Nanobody variants against a Thorarchaeota gelsolin-like domain

The target was a gelsolin-like domain-containing protein from Candidatus Thorarchaeota, possibly a single domain of it: MVNALEMQDDGTSKSVCLNKNTLVSDRVFCVVDNEGKNVFLWLGKEAPVRKRFVGAQTASKLRDEQGTGFRVRSLDEGSEPPQFFNSLEHEEC

The starting binder was a nanobody (VHH): QLQLVESGGGLVQAGGSMRLSCAASRNIRLLEVGWHRQAPGKQRELVAKILFFQKSYADSVKGRFTISRDNTKNTVYLQMNSLKVEDTAVYYCAAEDSSGSYAYWGQGTQVTVSS

The site combined a strand surface, including target N3 to L5, T12 to S15 and C17, with a helix carrying K61, L62, E65 and Q66. The binder met it mainly through R29 to L31 in CDR1 and L51 to Q54 in CDR2. Numbering is sequential along each chain, not by an antibody scheme, and all mutations were in the binder. All structures and effects were computed, with none measured experimentally. The starting design served as the current lead until a variant replaced it.

1. Q to Y at position 54 made predicted binding weaker. In the current lead, this CDR2 glutamine lay against target T12 and S13 and hydrogen-bonded to both the backbone and side chain of S13. The variant could not be placed reliably, but a bulky, rigid ring was probably unable to reproduce those bonds.

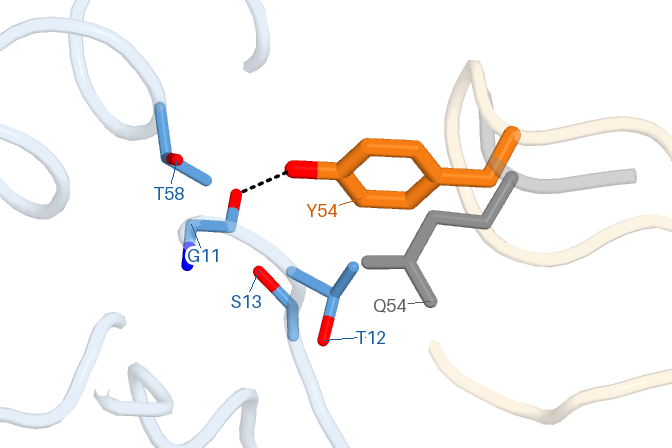
Q to Y at position 54, with the old side chain gray, the new one orange, and target G11, T12, S13 and T58 blue. Throughout, dashed lines are the polar contacts of just the one model drawn; a bond that most other predictions lack is treated as absent in the text.

2. With L to I at position 30, predicted binding was weaker. Binder L30, in CDR1, rested on target N3, A4 and L5 and made a backbone hydrogen bond to S15. No dependable structure emerged. Isoleucine is just as large and nonpolar but branches nearer the backbone, suggesting that shape mattered here.

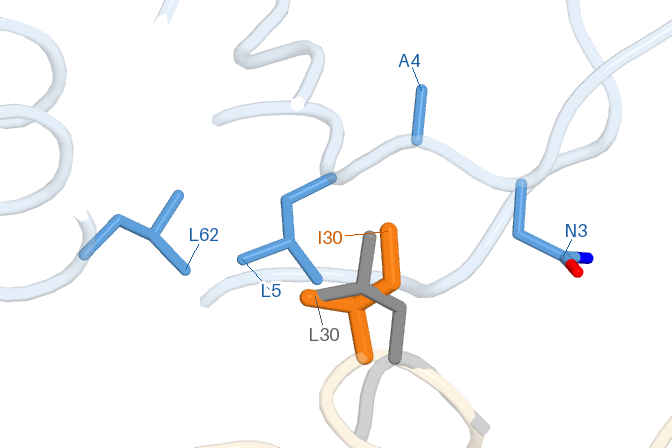
L to I at position 30, beside target N3, A4, L5 and L62.

3. L to F at position 30 and F to M at position 53 together weakened predicted binding. The first put a ring where leucine had fitted the target strand, and the second removed a ring that had leaned on target K61. The new arrangement was uncertain, and neither mutation could be blamed alone.

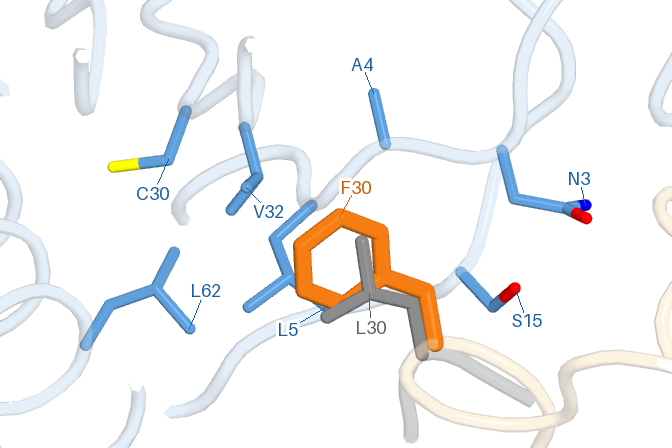
L to F at position 30, among target N3, A4, L5, V32 and L62.

4. L to V at position 30 with F to G at position 53 left predicted binding much weaker. Both side chains shrank, offering less surface to target N3, A4 and L5 in one case and K61 in the other. Glycine may also have loosened CDR2, although there was no trustworthy model in which to check.

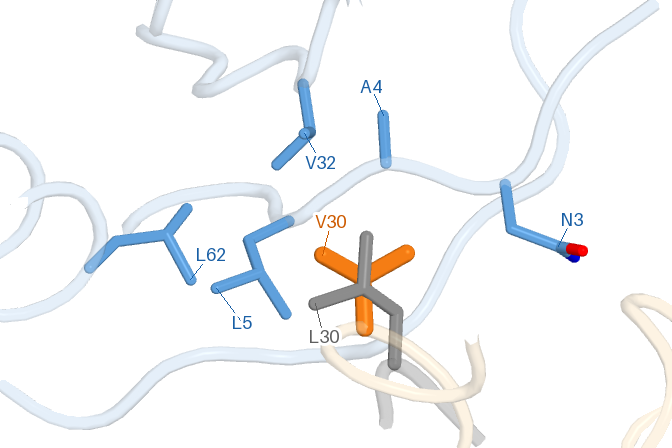
L to V at position 30, with target N3, A4, L5, V32 and L62.

5. F to I at position 52 and F to V at position 53 gave weaker predicted binding. Binder F52 had bridged strand and helix, touching target L5, K61, L62 and E65, while F53 also covered K61. Smaller branched residues plausibly fell short of that span, but their contacts remained unresolved.

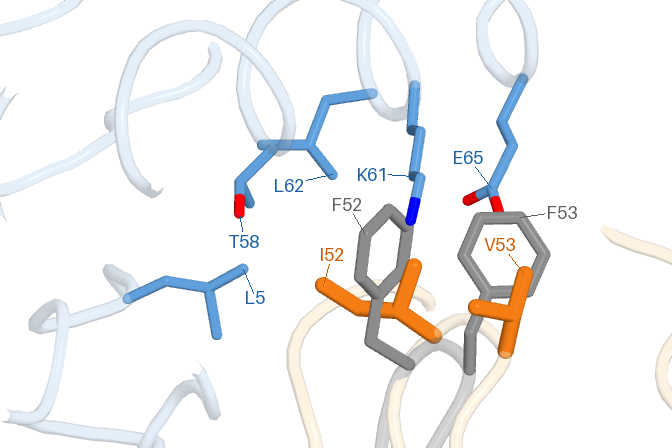
F to I at position 52 and F to V at position 53, near target L5, K61, L62 and E65.

6. After Q to N at position 54, predicted binding was weaker. Asparagine kept the amide that had bonded to target S13, on a chain one carbon shorter. The variant's placement was unclear, but the result suggested that the polar group needed glutamine's reach.

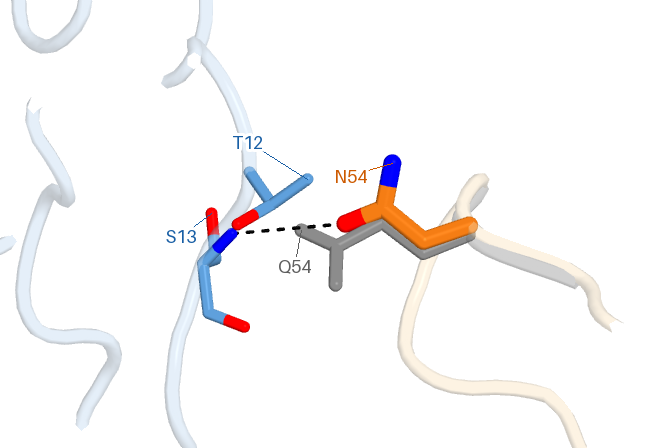
Q to N at position 54, next to target T12 and S13.

7. L to D at position 51 and S to Y at position 98 made predicted binding far weaker. Binder L51 had nestled against target L5, K14 and S15, and S98 in CDR3 against C17. Burying a carboxylate beside L5 could have been costly, and tyrosine could have crowded C17. With two mutations and no reliable structure, the cause stayed open.

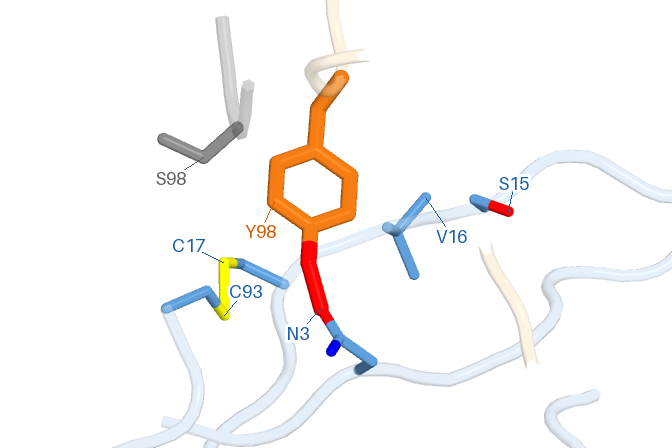
S to Y at position 98, near target S15, V16 and C17.

8. Pairing R to K at position 26 with F to E at position 52 weakened predicted binding. Binder R26 had only grazed target N3 and E92, and lysine kept its charge. Glutamate brought a negative charge to a position facing target L5, L62 and the acidic E65. That seemed the likelier problem, though it was not isolated and the complex was poorly defined.

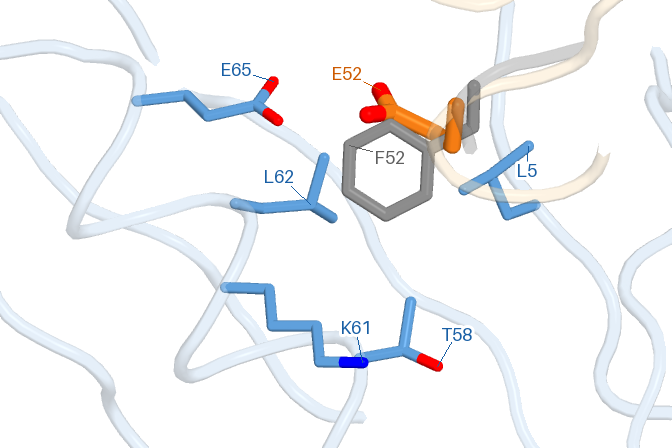
F to E at position 52, facing target L5, K61, L62 and E65.

9. For L to F at position 30 with Q to L at position 54, predicted binding was much weaker. Leucine's side chain could not replace the hydrogen bonds to target S13, and phenylalanine may have fitted poorly against N3, A4 and L5. No clear binding mode emerged. The drop exceeded that in trial 3, which shared F30, hinting that Q54 was harder to spare than F53.

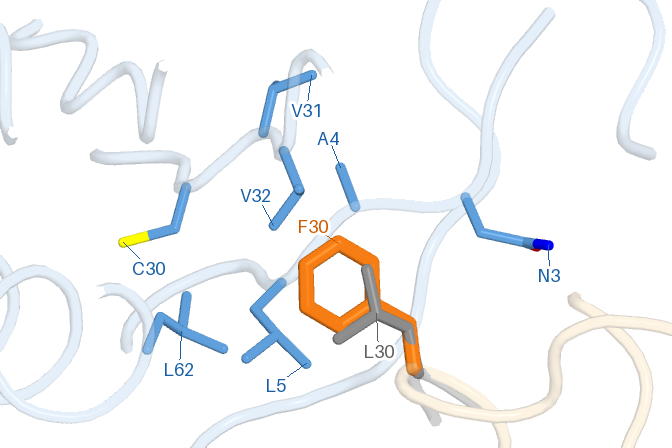
L to F at position 30, shown with target N3, A4, L5, V32 and L62.

10. F to Y at position 52 produced weaker predicted binding. It added only a hydroxyl to the ring lying among target L5, K61, L62 and E65. The model did not settle on a position for the variant, but that spot may have lacked room or a bonding partner for the hydroxyl.

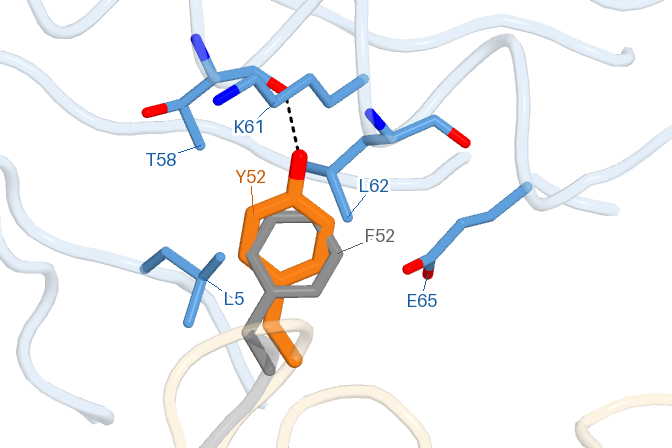
F to Y at position 52, among target L5, T58, K61, L62 and E65.

11. F to R at both positions 52 and 53 left predicted binding far weaker. Both rings had touched target K61, and F52 had also covered L5 and L62. Arginines probably suited neither the like-charged lysine nor the leucines, though their contacts could not be established.

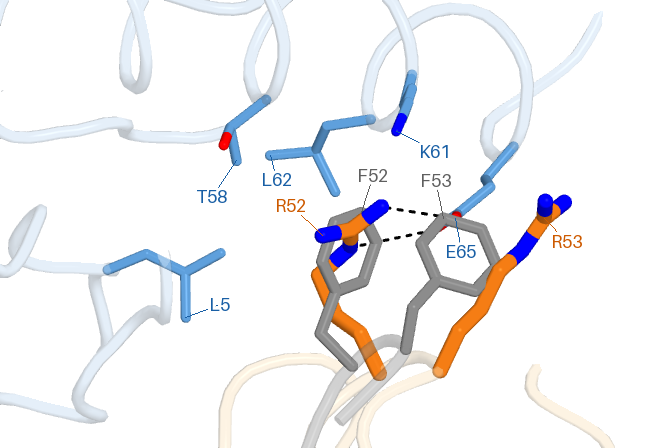
F to R at positions 52 and 53, with target L5, K61, L62 and E65.

12. R to L at position 29 made predicted binding much stronger, and the variant became the current lead. The arginine had touched and hydrogen-bonded to target Q66, whereas leucine lay against L62 and E65. Binder L30 also reached target L62 and R26 gained a hydrogen bond to N3, while F52 lost contact with E65. Nonpolar cover for L62 apparently outweighed the bond to Q66.

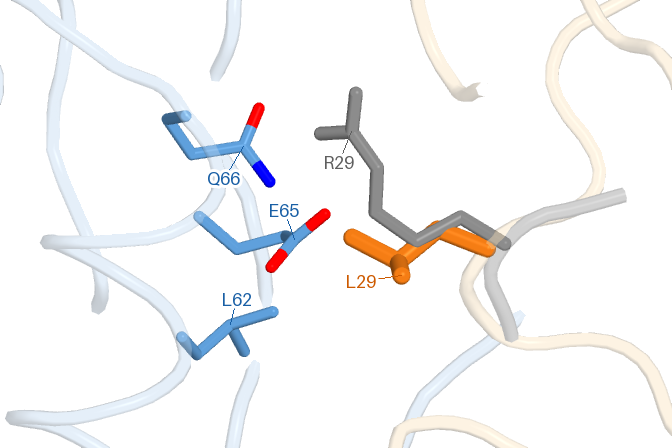
R to L at position 29, beside target L62, E65 and Q66.

13. With E to V at position 32, predicted binding was much stronger, so V32 joined L29 in the current lead. This CDR1 residue only brushed target S15 before and after, and binder N71 lost its hydrogen bond to target E65. The contacts did not explain the gain. Removing a charge near the interface, or supporting the loop with a strand-favoring residue, may have helped.

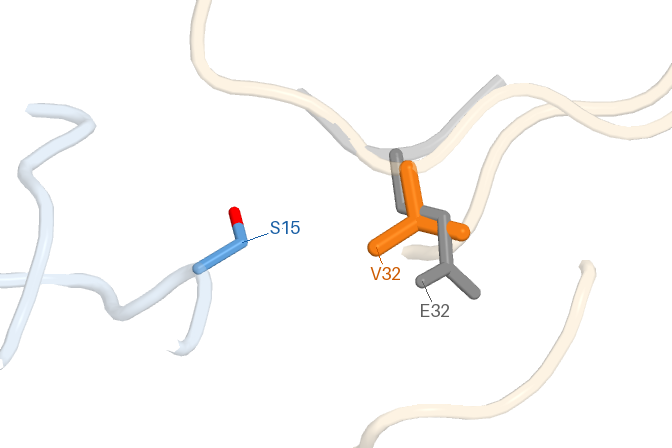
E to V at position 32, near target S15.

14. Q to S at position 54 gave much weaker predicted binding. The glutamine had lain along target T12 and S13 and bonded to the S13 backbone, whereas serine kept no lasting contact with the target. As with asparagine, the side chain appeared too short.

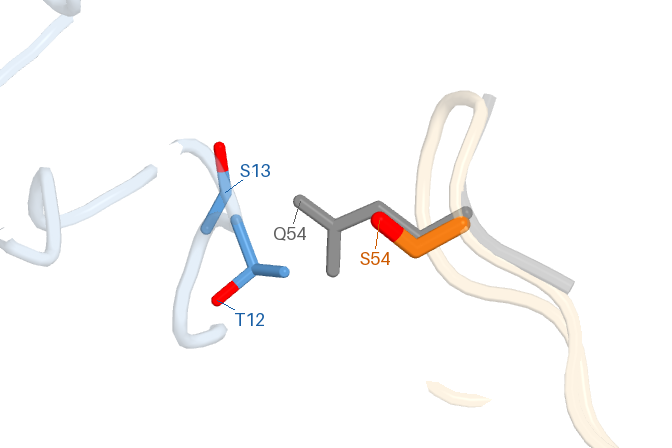
Q to S at position 54, with target T12 and S13.

15. L to K at position 51 combined with F to Y at position 53 made predicted binding far weaker. Lysine introduced a positive charge where leucine had met target L5, K14 and S15, while tyrosine added a hydroxyl near K61. The resulting geometry was uncertain. Like trial 7, this was consistent with position 51 disfavoring charge, but both trials included a second mutation.

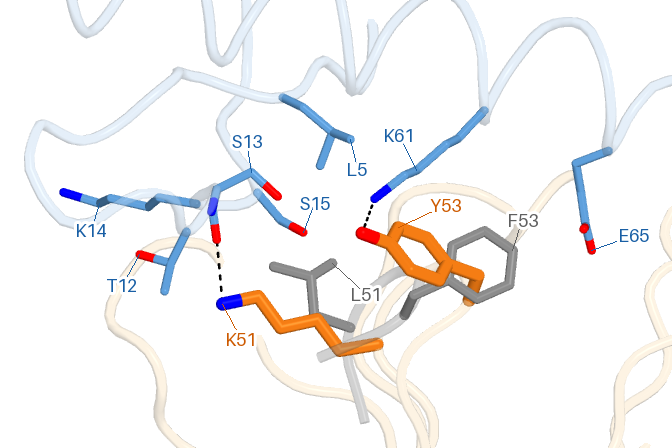
L to K at position 51 and F to Y at position 53, near target L5, K14, S15 and K61.

16. L to I at position 31 and F to Q at position 53 gave stronger predicted binding, and both entered the current lead. Binder I31 touched target N3 as leucine had. Q53 kept the contact with target K61 and added a hydrogen bond to E65. Target E65 also regained contact with F52 and a salt bridge with framework R69, while losing L29, and binder L30 regained target A4. Neither mutation could be credited separately.

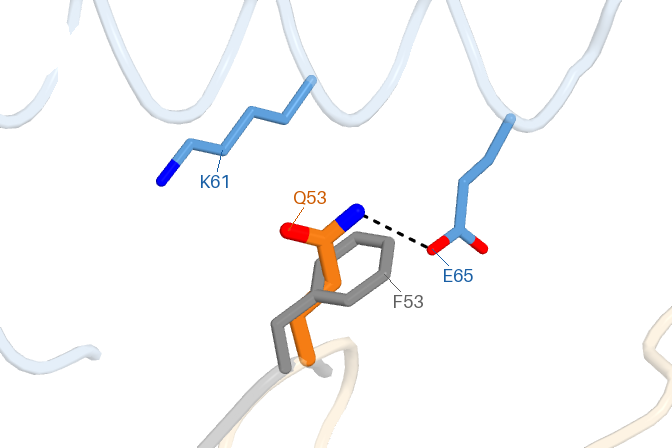
F to Q at position 53, beside target K61 and E65.

17. After F to R at position 52, predicted binding was much weaker. Arginine still touched target L5 and L62 and formed a salt bridge with E65, but it no longer met K61. Binder Q53 also lost K61, and R69 lost its bridge to E65. The new ion pair seemed merely to displace an existing one, at the cost of the ring's packing.

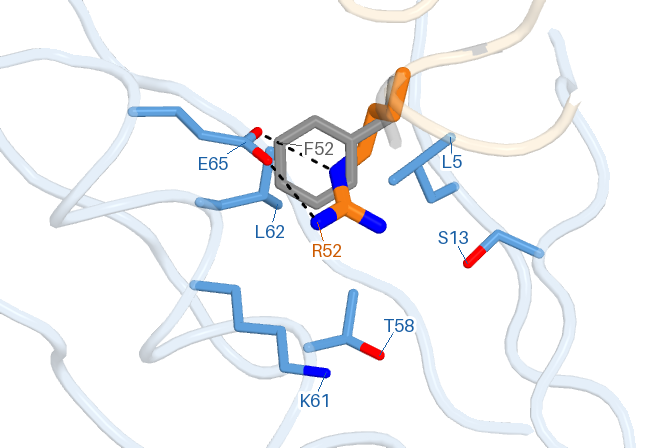
F to R at position 52, among target L5, K61, L62 and E65.

18. I to V at position 28 with Q to L at position 53 left predicted binding about the same, and neither was kept. Position 28 had no persistent target contact with either residue. Binder L53 stayed on target K61 without the hydrogen bond to E65, while L29 regained contact with E65. That bond therefore looked dispensable, or its loss was offset.

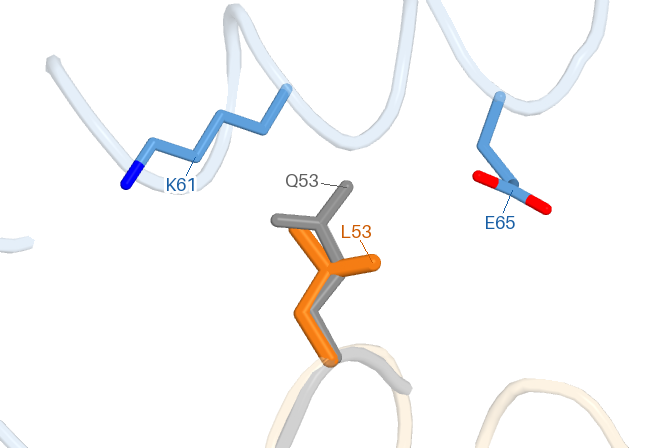
Q to L at position 53, with target K61 and E65.

19. With Q to E at position 54, predicted binding was essentially unchanged, and the current lead stood. Glutamate preserved the contacts with target T12 and S13 and the bond to the S13 backbone. It added a bond to the side chain of S13, a residue that binder L51 now also touched. Matching glutamine's length and polar tip appeared sufficient, with no evident benefit from the extra contacts.

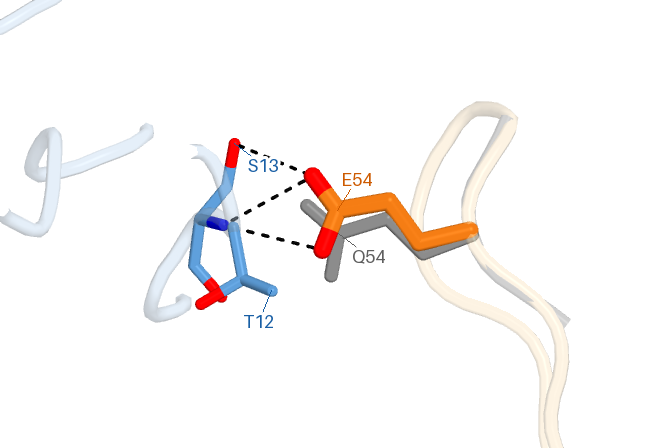
Q to E at position 54, next to target T12 and S13.

The best design came from trial 16 and had much stronger predicted binding than the start. It carried R to L at position 29, L to I at position 31, E to V at position 32 and F to Q at position 53.

Its sequence was: QLQLVESGGGLVQAGGSMRLSCAASRNILLIVVGWHRQAPGKQRELVAKILFQQKSYADSVKGRFTISRDNTKNTVYLQMNSLKVEDTAVYYCAAEDSSGSYAYWGQGTQVTVSS

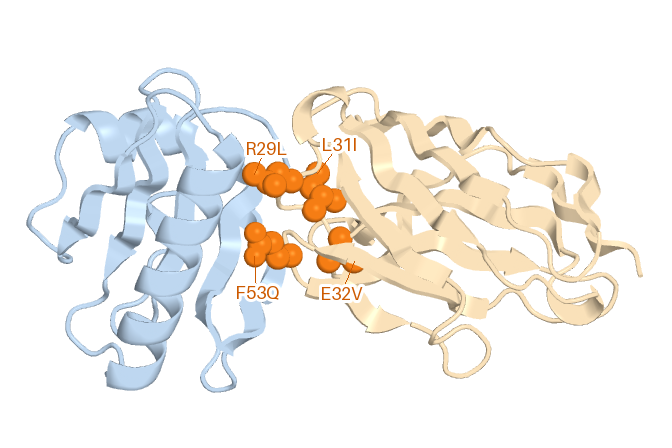
The final complex, with the target pale blue, the binder pale orange and side chains that differ from the start as orange spheres.

Overall, the predictions favored a nonpolar core over target L5 and L62, built from leucines at binder positions 29, 30 and 51 and phenylalanine at 52. Position 54 did best with a polar side chain long enough to reach target S13, either glutamine or glutamate. Valine was strongly preferred to glutamate at 32 despite little direct contact, and position 53 accommodated glutamine or leucine against target K61. Around the edge, binder R26 and I31 met target N3, S98 met C17, and R69 paired with E65.

The predictions argued against arginine at 29, charged residues at 52 and probably 51, and shorter or aromatic residues at 54. Even close substitutes in the core, such as isoleucine at 30 or tyrosine at 52, weakened predicted binding.